Q: The target is an L7Ae/L30e/S12e/Gadd45 family protein from Bacillota, possibly one domain of a longer chain, and the binder is a nanobody. Which surface of the target does the nanobody cover?
Target sequence: MPTSMQTLLGFAKKAGKLAAGESAVEAMLKRGIVNLVILAEDLPEKRKSYWLRRCDHLNVDSLTLGTKDELGRALGLSPRSILAVTDTQMAQAIKLKGKQIT
Starting nanobody sequence: QVQLVESGGGLVQAGGSLRLSCAASGRTSNVFLAGWFRQAPGKERESVAAIYLSDGVTHYADSVKGRFTISRDNSKNTVYLQMNSLKPEDTAVYYCAALDPNEANPDSVYSYWGQGTQVTVSS

A model of the two together, with the target as the first chain:
Amino acid sequence: MPTSMQTLLGFAKKAGKLAAGESAVEAMLKRGIVNLVILAEDLPEKRKSYWLRRCDHLNVDSLTLGTKDELGRALGLSPRSILAVTDTQMAQAIKLKGKQIT
Amino acid sequence: QVQLVESGGGLVQAGGSLRLSCAASGRTSNVFLAGWFRQAPGKERESVAAIYLSDGVTHYADSVKGRFTISRDNSKNTVYLQMNSLKPEDTAVYYCAALDPNEANPDSVYSYWGQGTQVTVSS
Repeated sequence: MPTSMQTLLGFAKKAGKLAAGESAVEAMLKRGIVNLVILAEDLPEKRKSYWLRRCDHLNVDSLTLGTKDELGRALGLSPRSILAVTDTQMAQAIKLKGKQIT
Repeated sequence: QVQLVESGGGLVQAGGSLRLSCAASGRTSNVFLAGWFRQAPGKERESVAAIYLSDGVTHYADSVKGRFTISRDNSKNTVYLQMNSLKPEDTAVYYCAALDPNEANPDSVYSYWGQGTQVTVSS
């Protein structure tokens, strides 16, 4: 995961525009305030499929980005398998930057 | 499409204060995040402070917390950095940057950068 993406995720977390972890993400999804879900690359396929279906039913965009360790490190936390971005403009910026990663 | 112009840099004694300004012009309507960076000779550019333009939420590097304050004036399309209790270690070129969610820059998180303003803190 590029340093620029780590920086952007860190900004979102520190600004209160990002939640991390399954319980937090589920709570935010139920509130209808999530604009992007980020899944770790190393999630087991069954768990990834669950979250992709959940996002699809709620009409919430998703992307897969980085390992659990990389996501945790970007946020200054232990490994994290799933994130939710609640700010529309930040979600769009992350999506655009994510398309540049290949 | 957006131009950023920094001003307010200069030479100041340790313990002194400076206020930097970053004026934005052009198509600024989608810019949602602005920040200040600095680069000292022989060092990498580092984040100093950032502000969300819509709600004013801020973030600071640990090295400047309690001494520096970022703020905005949306009516003037200007972002400020108030630097108090300056130390020789704060000597650097200070850059303003802005993020538009629709404008990619392959070299940076931020879409646009200013030219920089020199801050020199003498002991």

A: It covers a mostly helical face. One part is greasy, with L8, F11 and A15; beside it lie M90, A93 and L96. Polar and charged residues surround these: S4, K14, K17, Q89 and K97. In the starting model, the nanobody's CDR1 places F32 over Q89, M90 and A93. CDR2 sets Y52 against A15, K17 and M90, and D55 pairs its negative charge with K17. CDR3 lays V109 on S4, T7 and L8, while the backbone at N105 and S108 hydrogen-bonds to K97. Residues are numbered straight along each chain, not by an antibody scheme. Every structure here, and every gain, loss or neutral result, is a computational estimate, not a measurement.

Q: I'm planning to introduce S108E, in CDR3. What happens to binding?

A: Binding is predicted to increase, so E108 joins the running best. S108 uses its backbone to hydrogen-bond K97, and E108 keeps that bond. Nearby, P106 gains a backbone hydrogen bond to S4 and a contact with Q100. An acid may simply suit a neighbourhood containing lysine K97, though the model shows no salt bridge between them.

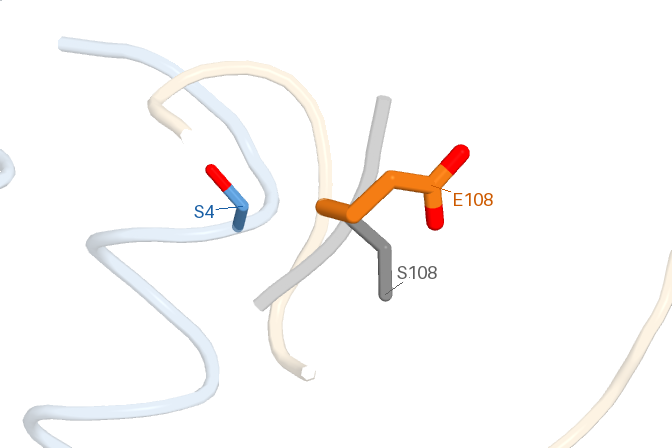
Close-up of S108E with the target's S4 drawn; the old side chain is gray, the new one orange and the target residue blue. Only one of the repeated predictions is pictured each time, with dashes for its possible hydrogen bonds; the discussion ignores those that don't recur across predictions.

Q: Would you kindly tell me whether the D55Y/N105G variant, built on the E108 design, is a gain or a loss for binding, in your view?

A: Seemingly a loss, and a large one by the prediction; the running best stands. D55, in CDR2, forms a salt bridge with K17. Y55 still rests on K17 and hydrogen-bonds to D87, but the charge pairing is gone. In CDR3, G105 keeps the backbone bond to K97 that N105 had. Losing the opposite charge beside K17 is a plausible part of the cost, but the two mutations aren't separated here.

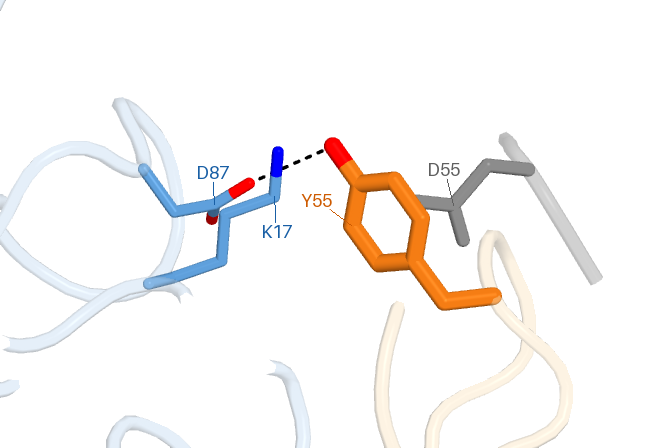
Close-up of D55Y with the target's K17 and D87 drawn.

Q: Is Y52L/E108D/V109I a neutral change as far as binding goes?

A: No, it's predicted to be strongly detrimental, and the running best is unchanged. Before the change, Y52 lies against A15, K17 and M90, E108 holds K97 through its backbone, and V109 touches S4, T7 and F11. The mutant has no reliably modelled position, so its new contacts can't be read. Leucine lacks tyrosine's aromatic ring and hydroxyl, which may matter at 52, but the blame can't be divided among the three mutations.

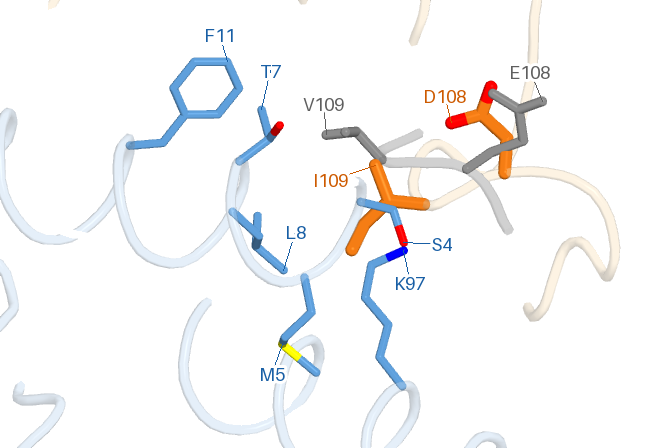
Close-up of V109I and E108D, with the variant laid onto the earlier design's pose and target residues including S4, T7, F11 and K97 drawn.

Q: I'm planning to introduce L99Q, in CDR3. What happens to binding?

A: Binding is predicted to drop sharply, so L99 stays. In the running best, L99 only grazes the target's L8 and A93. The model can't place the Q99 mutant with confidence. Swapping a greasy side chain for a polar one beside two greasy residues could cost something, but such light contacts don't account for so large a fall.

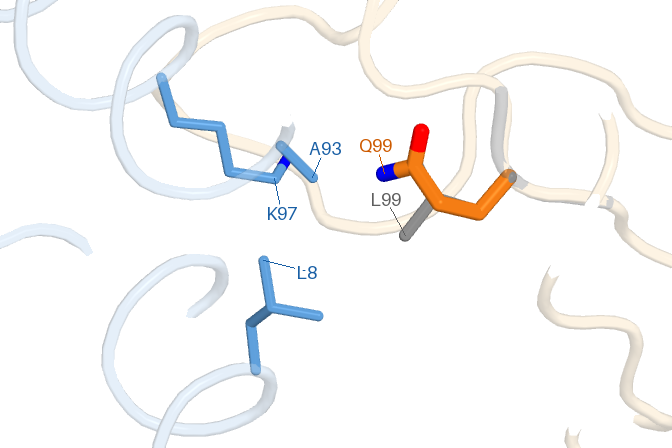
Close-up of L99Q, with the variant laid onto the earlier design's pose and the target's L8, A93 and K97 drawn.

Q: Would you kindly tell me whether the A104V variant is a gain or a loss for binding, in your view?

A: Seemingly a gain, according to the prediction, and V104 enters the running best. A104, in CDR3, touches L96 and K97 and hydrogen-bonds to Q100 through its backbone. V104 keeps all of that and reaches A93 as well. The likely reason is size: valine offers more greasy surface than alanine.

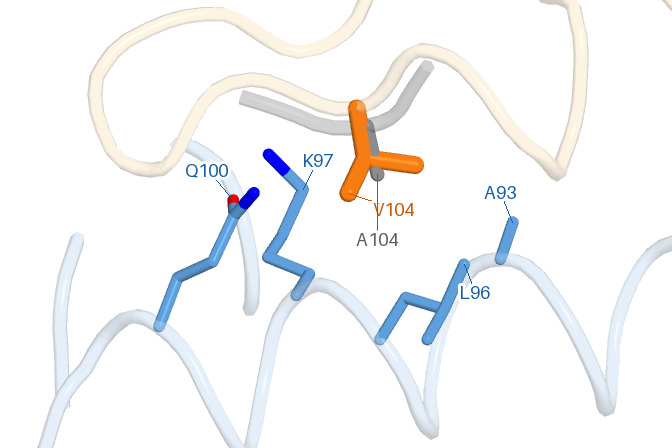
Close-up of A104V with the target's A93, L96, K97 and Q100 drawn.

Q: Is L99Q a neutral change as far as binding goes, now that the background carries V104?

A: No, it's again predicted to be severely detrimental, and the running best keeps L99. That residue still makes only glancing contact with L8 and A93, and the Q99 mutant again lacks a dependable pose. V104 doesn't rescue the glutamine, and the contacts still don't show why the loss is so large.

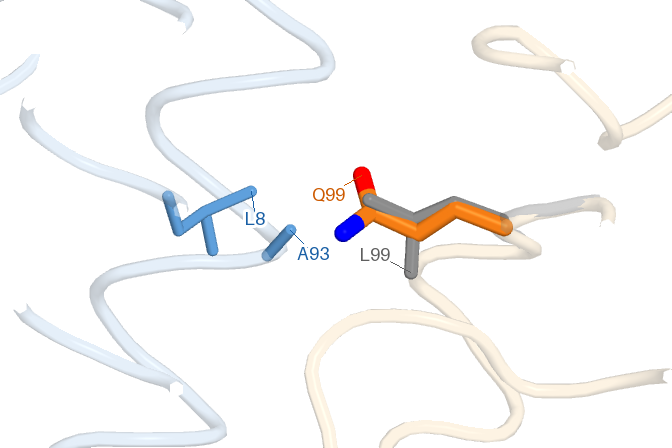
Close-up of L99Q on the V104 background, with the variant laid onto the earlier design's pose and the target's L8 and A93 drawn.

Q: I'm planning to introduce V57T/L99Q/V109P. What happens to binding?

A: Binding is predicted to fall steeply, and none of the three is kept. V57, in CDR2, sits on A15; L99 skims L8 and A93; V109 covers S4, T7 and F11. No trustworthy placement emerges for the triple mutant. L99Q alone gives a similar collapse on this background, so it is the leading suspect, while the other two remain unjudged.

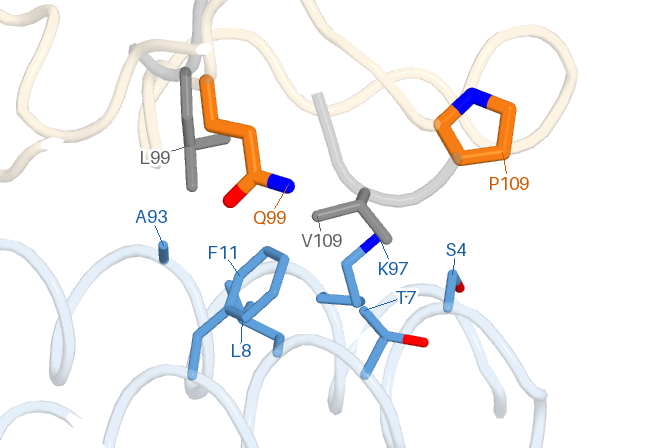
Close-up of V109P and L99Q, with the variant laid onto the earlier design's pose and target residues including S4, T7, F11 and A93 drawn.

Q: Would you kindly tell me whether the V57T variant is a gain or a loss for binding, in your view?

A: Seemingly neither; the prediction is a wash, and V57 stays in the running best. Both V57 and T57 rest on the target's A15. The two side chains are close in size, which probably explains why the exchange costs so little, even though threonine is more polar.

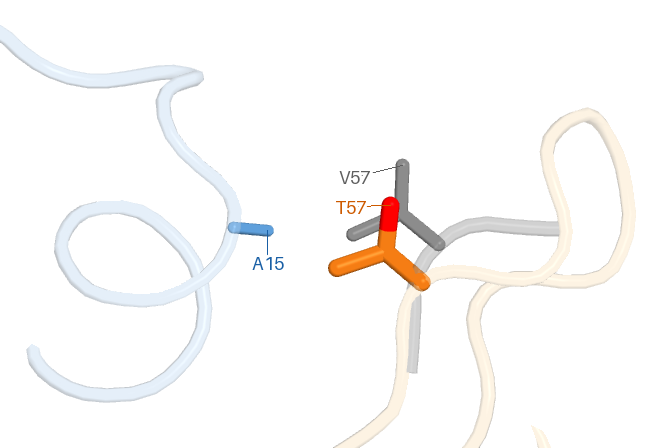
Close-up of V57T with the target's A15 drawn.

Q: Is V57T/L99Q a neutral change as far as binding goes?

A: No, it's predicted to be highly detrimental, and the running best is retained. V57 starts on A15 and L99 brushes L8 and A93, but the double mutant can't be positioned confidently. Since V57T alone is neutral on this same background and L99Q alone is very damaging, the loss most likely comes from Q99.

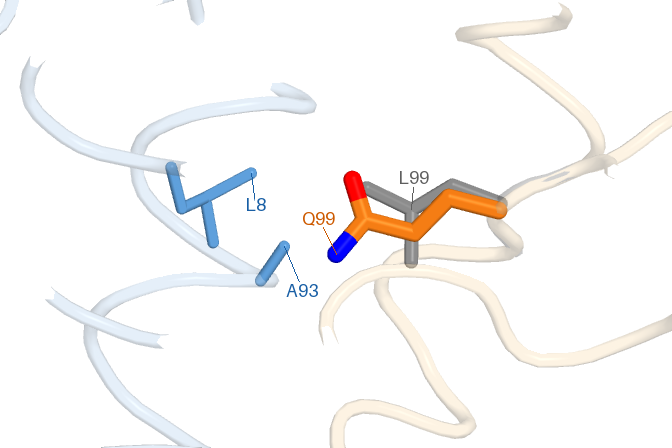
Close-up of L99Q from the V57T/L99Q mutant, with the variant laid onto the earlier design's pose and the target's L8 and A93 drawn.

Q: I'm planning to introduce N102L/N105S/E108D, all in CDR3. What happens to binding?

A: Binding is predicted to decrease, so the running best doesn't move. N102 hydrogen-bonds to the target's Q92; L102 gives that up and merely grazes L96. S105 keeps the backbone bond to K97 and adds one to Q100, while D108 keeps its own backbone bond to K97. The lost polar partner at 102 is the clearest deficit, though the mutations aren't tested apart.

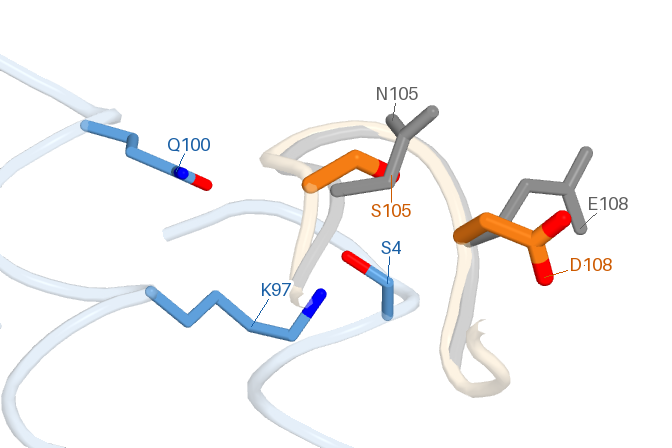
Close-up of N105S and E108D with the target's S4, K97 and Q100 drawn.

Q: Would you kindly tell me whether the S29D/L99Q variant is a gain or a loss for binding, in your view?

A: Seemingly a loss, and a heavy one in the prediction; neither mutation is carried forward. S29, in CDR1, has no lasting contact with the target, and L99 has only its slight touch on L8 and A93. The mutant's pose is too uncertain to interpret. L99Q alone is enough to produce a loss of this kind, so nothing firm can be said about D29.

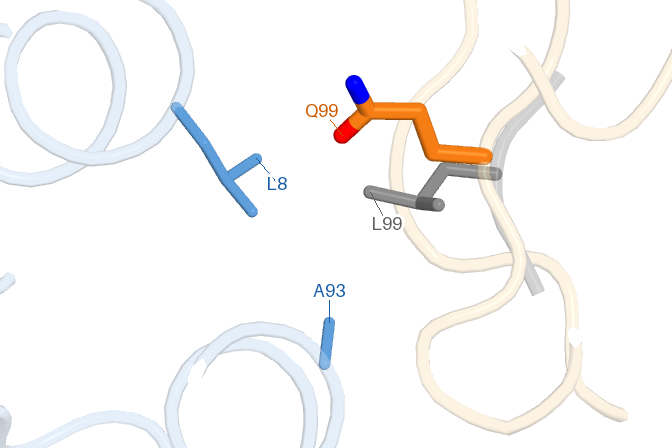
Close-up of L99Q from the S29D/L99Q mutant, with the variant laid onto the earlier design's pose and the target's L8 and A93 drawn.

Q: Is F32Y a neutral change as far as binding goes?

A: No, it's predicted to be detrimental, and F32 remains. F32, in CDR1, lies on Q89, M90 and A93. Y32 keeps Q89 and M90 and gains contact and a hydrogen bond with D87, but leaves A93. N30 also loses its backbone bond to Q89. The added hydroxyl makes the ring more polar, and its new bond apparently doesn't repay what is lost.

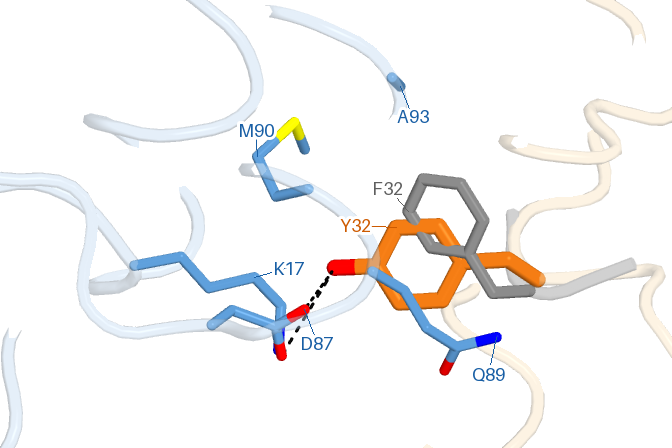
Close-up of F32Y with the target's K17, D87, Q89, M90 and A93 drawn.

Q: I'm planning to introduce V57T/V109P. What happens to binding?

A: Binding is predicted to increase, and both mutations enter the running best. T57 touches K17 as well as A15. P109 stays on S4 and T7 but leaves F11, which S47 of the nanobody now covers; N30 loses its backbone bond to Q89. V57T alone is neutral on this background, so the gain points to P109 or to the pairing. Proline's stiffness may help hold the loop.

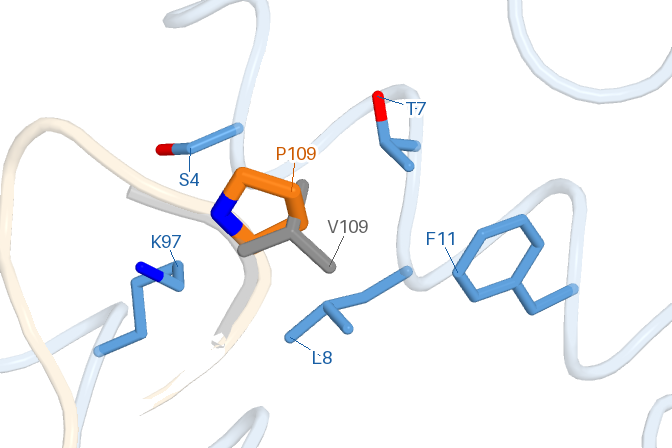
Close-up of V109P with target residues including S4, T7, F11 and K97 drawn.

Q: Would you kindly tell me whether the S29D/L99Q/S111D variant, on the T57/P109 background, is a gain or a loss for binding, in your view?

A: Seemingly a gain, by the prediction, and all three join the running best. The pose shifts. Q99's side chain now hydrogen-bonds to K97 and to the backbone of S4, and D111, previously S111 with no steady contact, forms a salt bridge with K97. D29 still touches nothing steadily. F32 trades Q89 and M90 for L8, while L33 and A50 settle on F11 as S47 leaves it. Opposite charges at D111 and K97 are a likely help, but neither that mutation nor the new background is isolated as what makes Q99 tolerable.

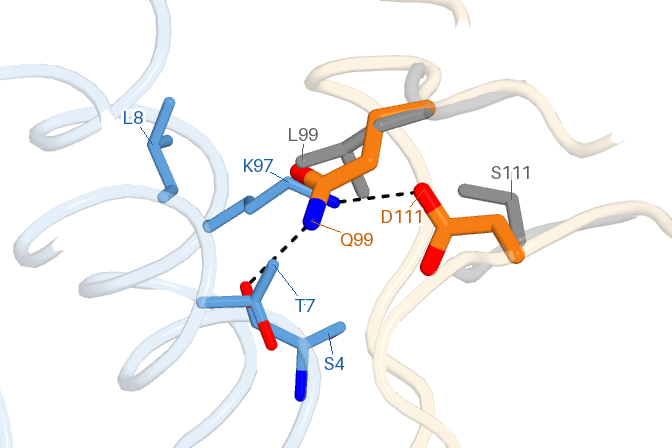
Close-up of L99Q and S111D, with the old binder laid onto the new pose and the target's S4, T7, L8 and K97 drawn.

Q: Is F32N/D55E a neutral change as far as binding goes?

A: No, it's predicted to be profoundly detrimental, and the running best holds. F32 lies on L8, A93 and K97, while D55 pairs with K17 despite sitting near the like-charged D87. In the mutant the nanobody docks differently: N32 barely reaches K30, and E55 rests on K30. Replacing a greasy aromatic with a small polar side chain probably hurts, but the share due to E55 is unknown.

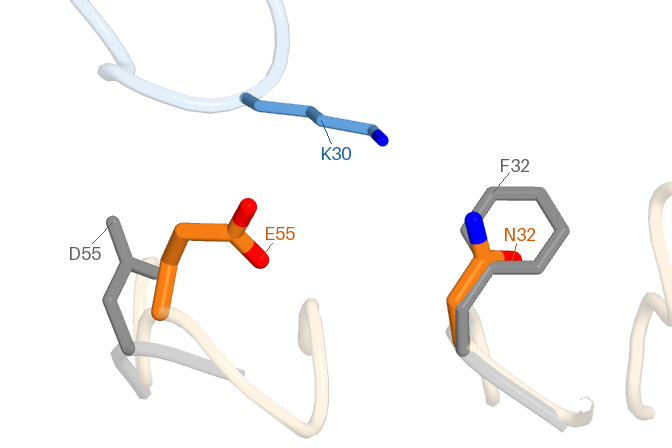
Close-up of F32N and D55E, with the old binder laid onto the new pose and the target's K30 drawn.

Q: I'm planning to introduce S54W/T57S, both in CDR2. What happens to binding?

A: Binding is predicted to plunge, so S54 and T57 are kept. S54 hydrogen-bonds to Q89 and T57 sits on A15. The double mutant has no pose worth reading. Tryptophan is far bulkier than serine and may not fit where S54 sits, though S57 could contribute too.

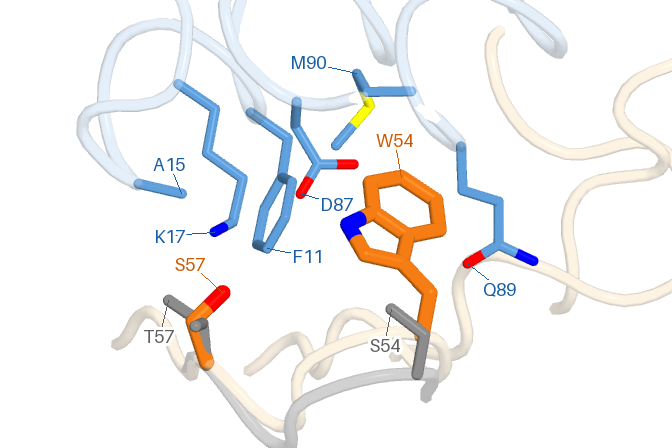
Close-up of S54W and T57S, with the variant laid onto the earlier design's pose and target residues including A15, K17, Q89 and M90 drawn.

Q: Would you kindly tell me whether the E103I variant is a gain or a loss for binding, in your view?

A: Seemingly a loss, again large in the prediction, and E103 stays. Its listed contact is a backbone hydrogen bond to K97, which doesn't depend directly on the glutamate side chain. The I103 mutant can't be placed reliably, so the contacts leave the size of the drop unexplained.

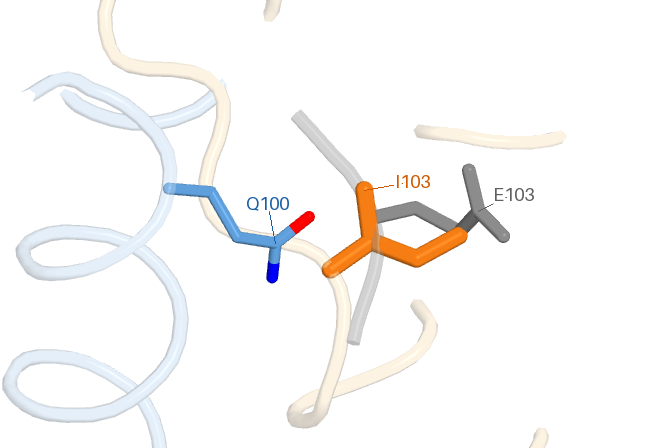
Close-up of E103I, with the variant laid onto the earlier design's pose and the target's Q100 drawn.

Q: Is P101W a neutral change as far as binding goes?

A: No, it's predicted to be very detrimental, and P101 is retained. P101, in CDR3, nestles against A93 and L96, and its backbone hydrogen-bonds to K97 and Q100. With W101 the model gives no dependable arrangement. The much larger side chain may crowd this close contact.

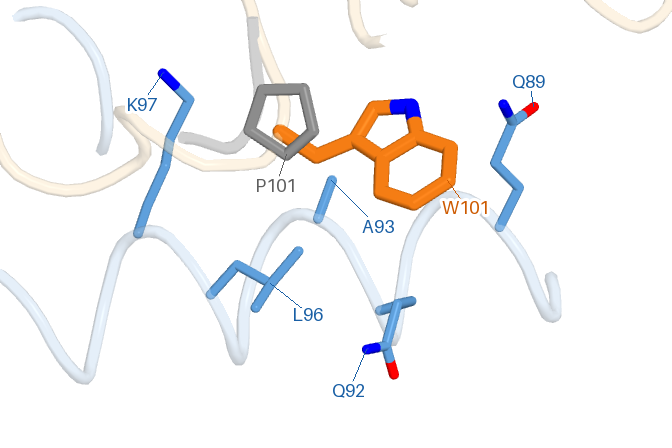
Close-up of P101W, with the variant laid onto the earlier design's pose and target residues including A93, L96 and K97 drawn.

Q: I'm planning to introduce Q99S. What happens to binding?

A: Binding is predicted to decrease greatly, and Q99 stays. S99 loses the side-chain hydrogen bonds to K97 and the S4 backbone and makes no steady contact of its own. The pose shifts: F32 leaves L8 for Q89 and M90, while Y52 gives up F11 and its bond to D87 and picks up A15. Serine is polar too, but probably too short to replace glutamine here.

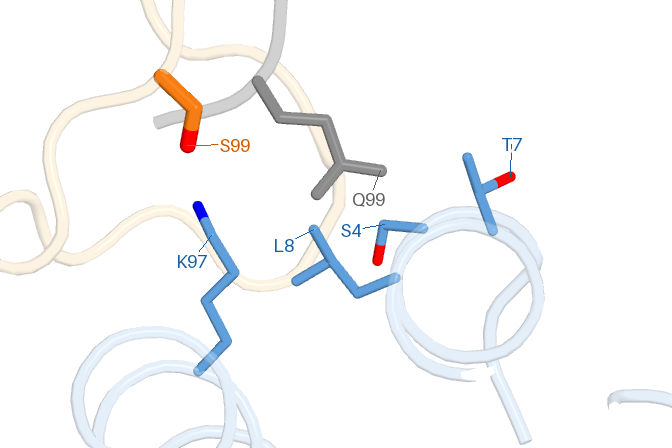
Close-up of Q99S with the target's S4, T7, L8 and K97 drawn.

Q: Which design stands as the overall best, and what does it carry?

A: It is the S29D/L99Q/S111D mutant, which also holds S108E, A104V, V57T and V109P from earlier rounds. It is predicted to bind far better than the starting nanobody.
Final nanobody sequence: QVQLVESGGGLVQAGGSLRLSCAASGRTDNVFLAGWFRQAPGKERESVAAIYLSDGTTHYADSVKGRFTISRDNSKNTVYLQMNSLKPEDTAVYYCAAQDPNEVNPDEPYDYWGQGTQVTVSS

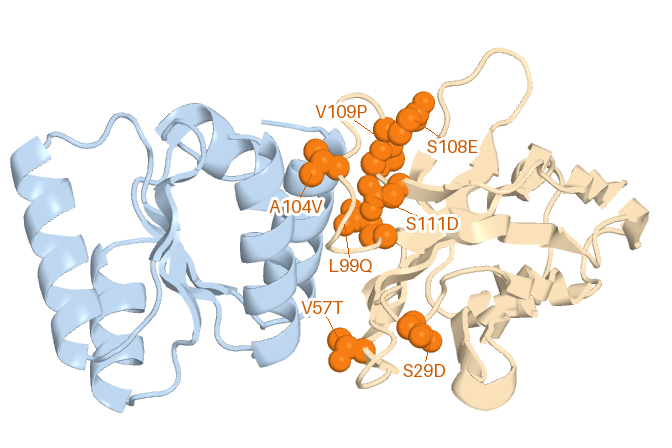
The whole final complex, with the target pale blue, the nanobody pale orange and the side chains that differ from the start shown as orange spheres.

Q: So what does this target want from a binder?

A: The predictions favor a greasy aromatic at 32, over A93 and its neighbours; tyrosine there does worse, and asparagine fails in a combined mutant. Y52 spans F11, K17 and M90 in the final model and is worth keeping, though its only replacement came with other mutations. An acid at 55 suits K17, and aspartate is the safer choice: both alternatives fail, but never alone. At 57, a small side chain that rests on A15 is enough.

CDR3 carries much of the interface, with its backbone hydrogen-bonding to T3, S4, T7, K97 and Q100. The predictions favor compact P101 against A93 and L96, V104 rather than alanine, E103 for reasons the contacts don't reveal, and glutamate at 108. P109 looks helpful alongside T57. D111 offers K97 an opposite charge, but its benefit is known only in combination.

Position 99 depends on its surroundings. Glutamine fails with V109, and also with P109 when S111 is still present, yet it succeeds alongside P109 and D111, where shortening it to serine is very costly. What to avoid, then, is bulk at 101 and probably at 54, loss of the greasy ring at 32, loss of the acid at 55, and any change at 99 judged apart from the loop around it.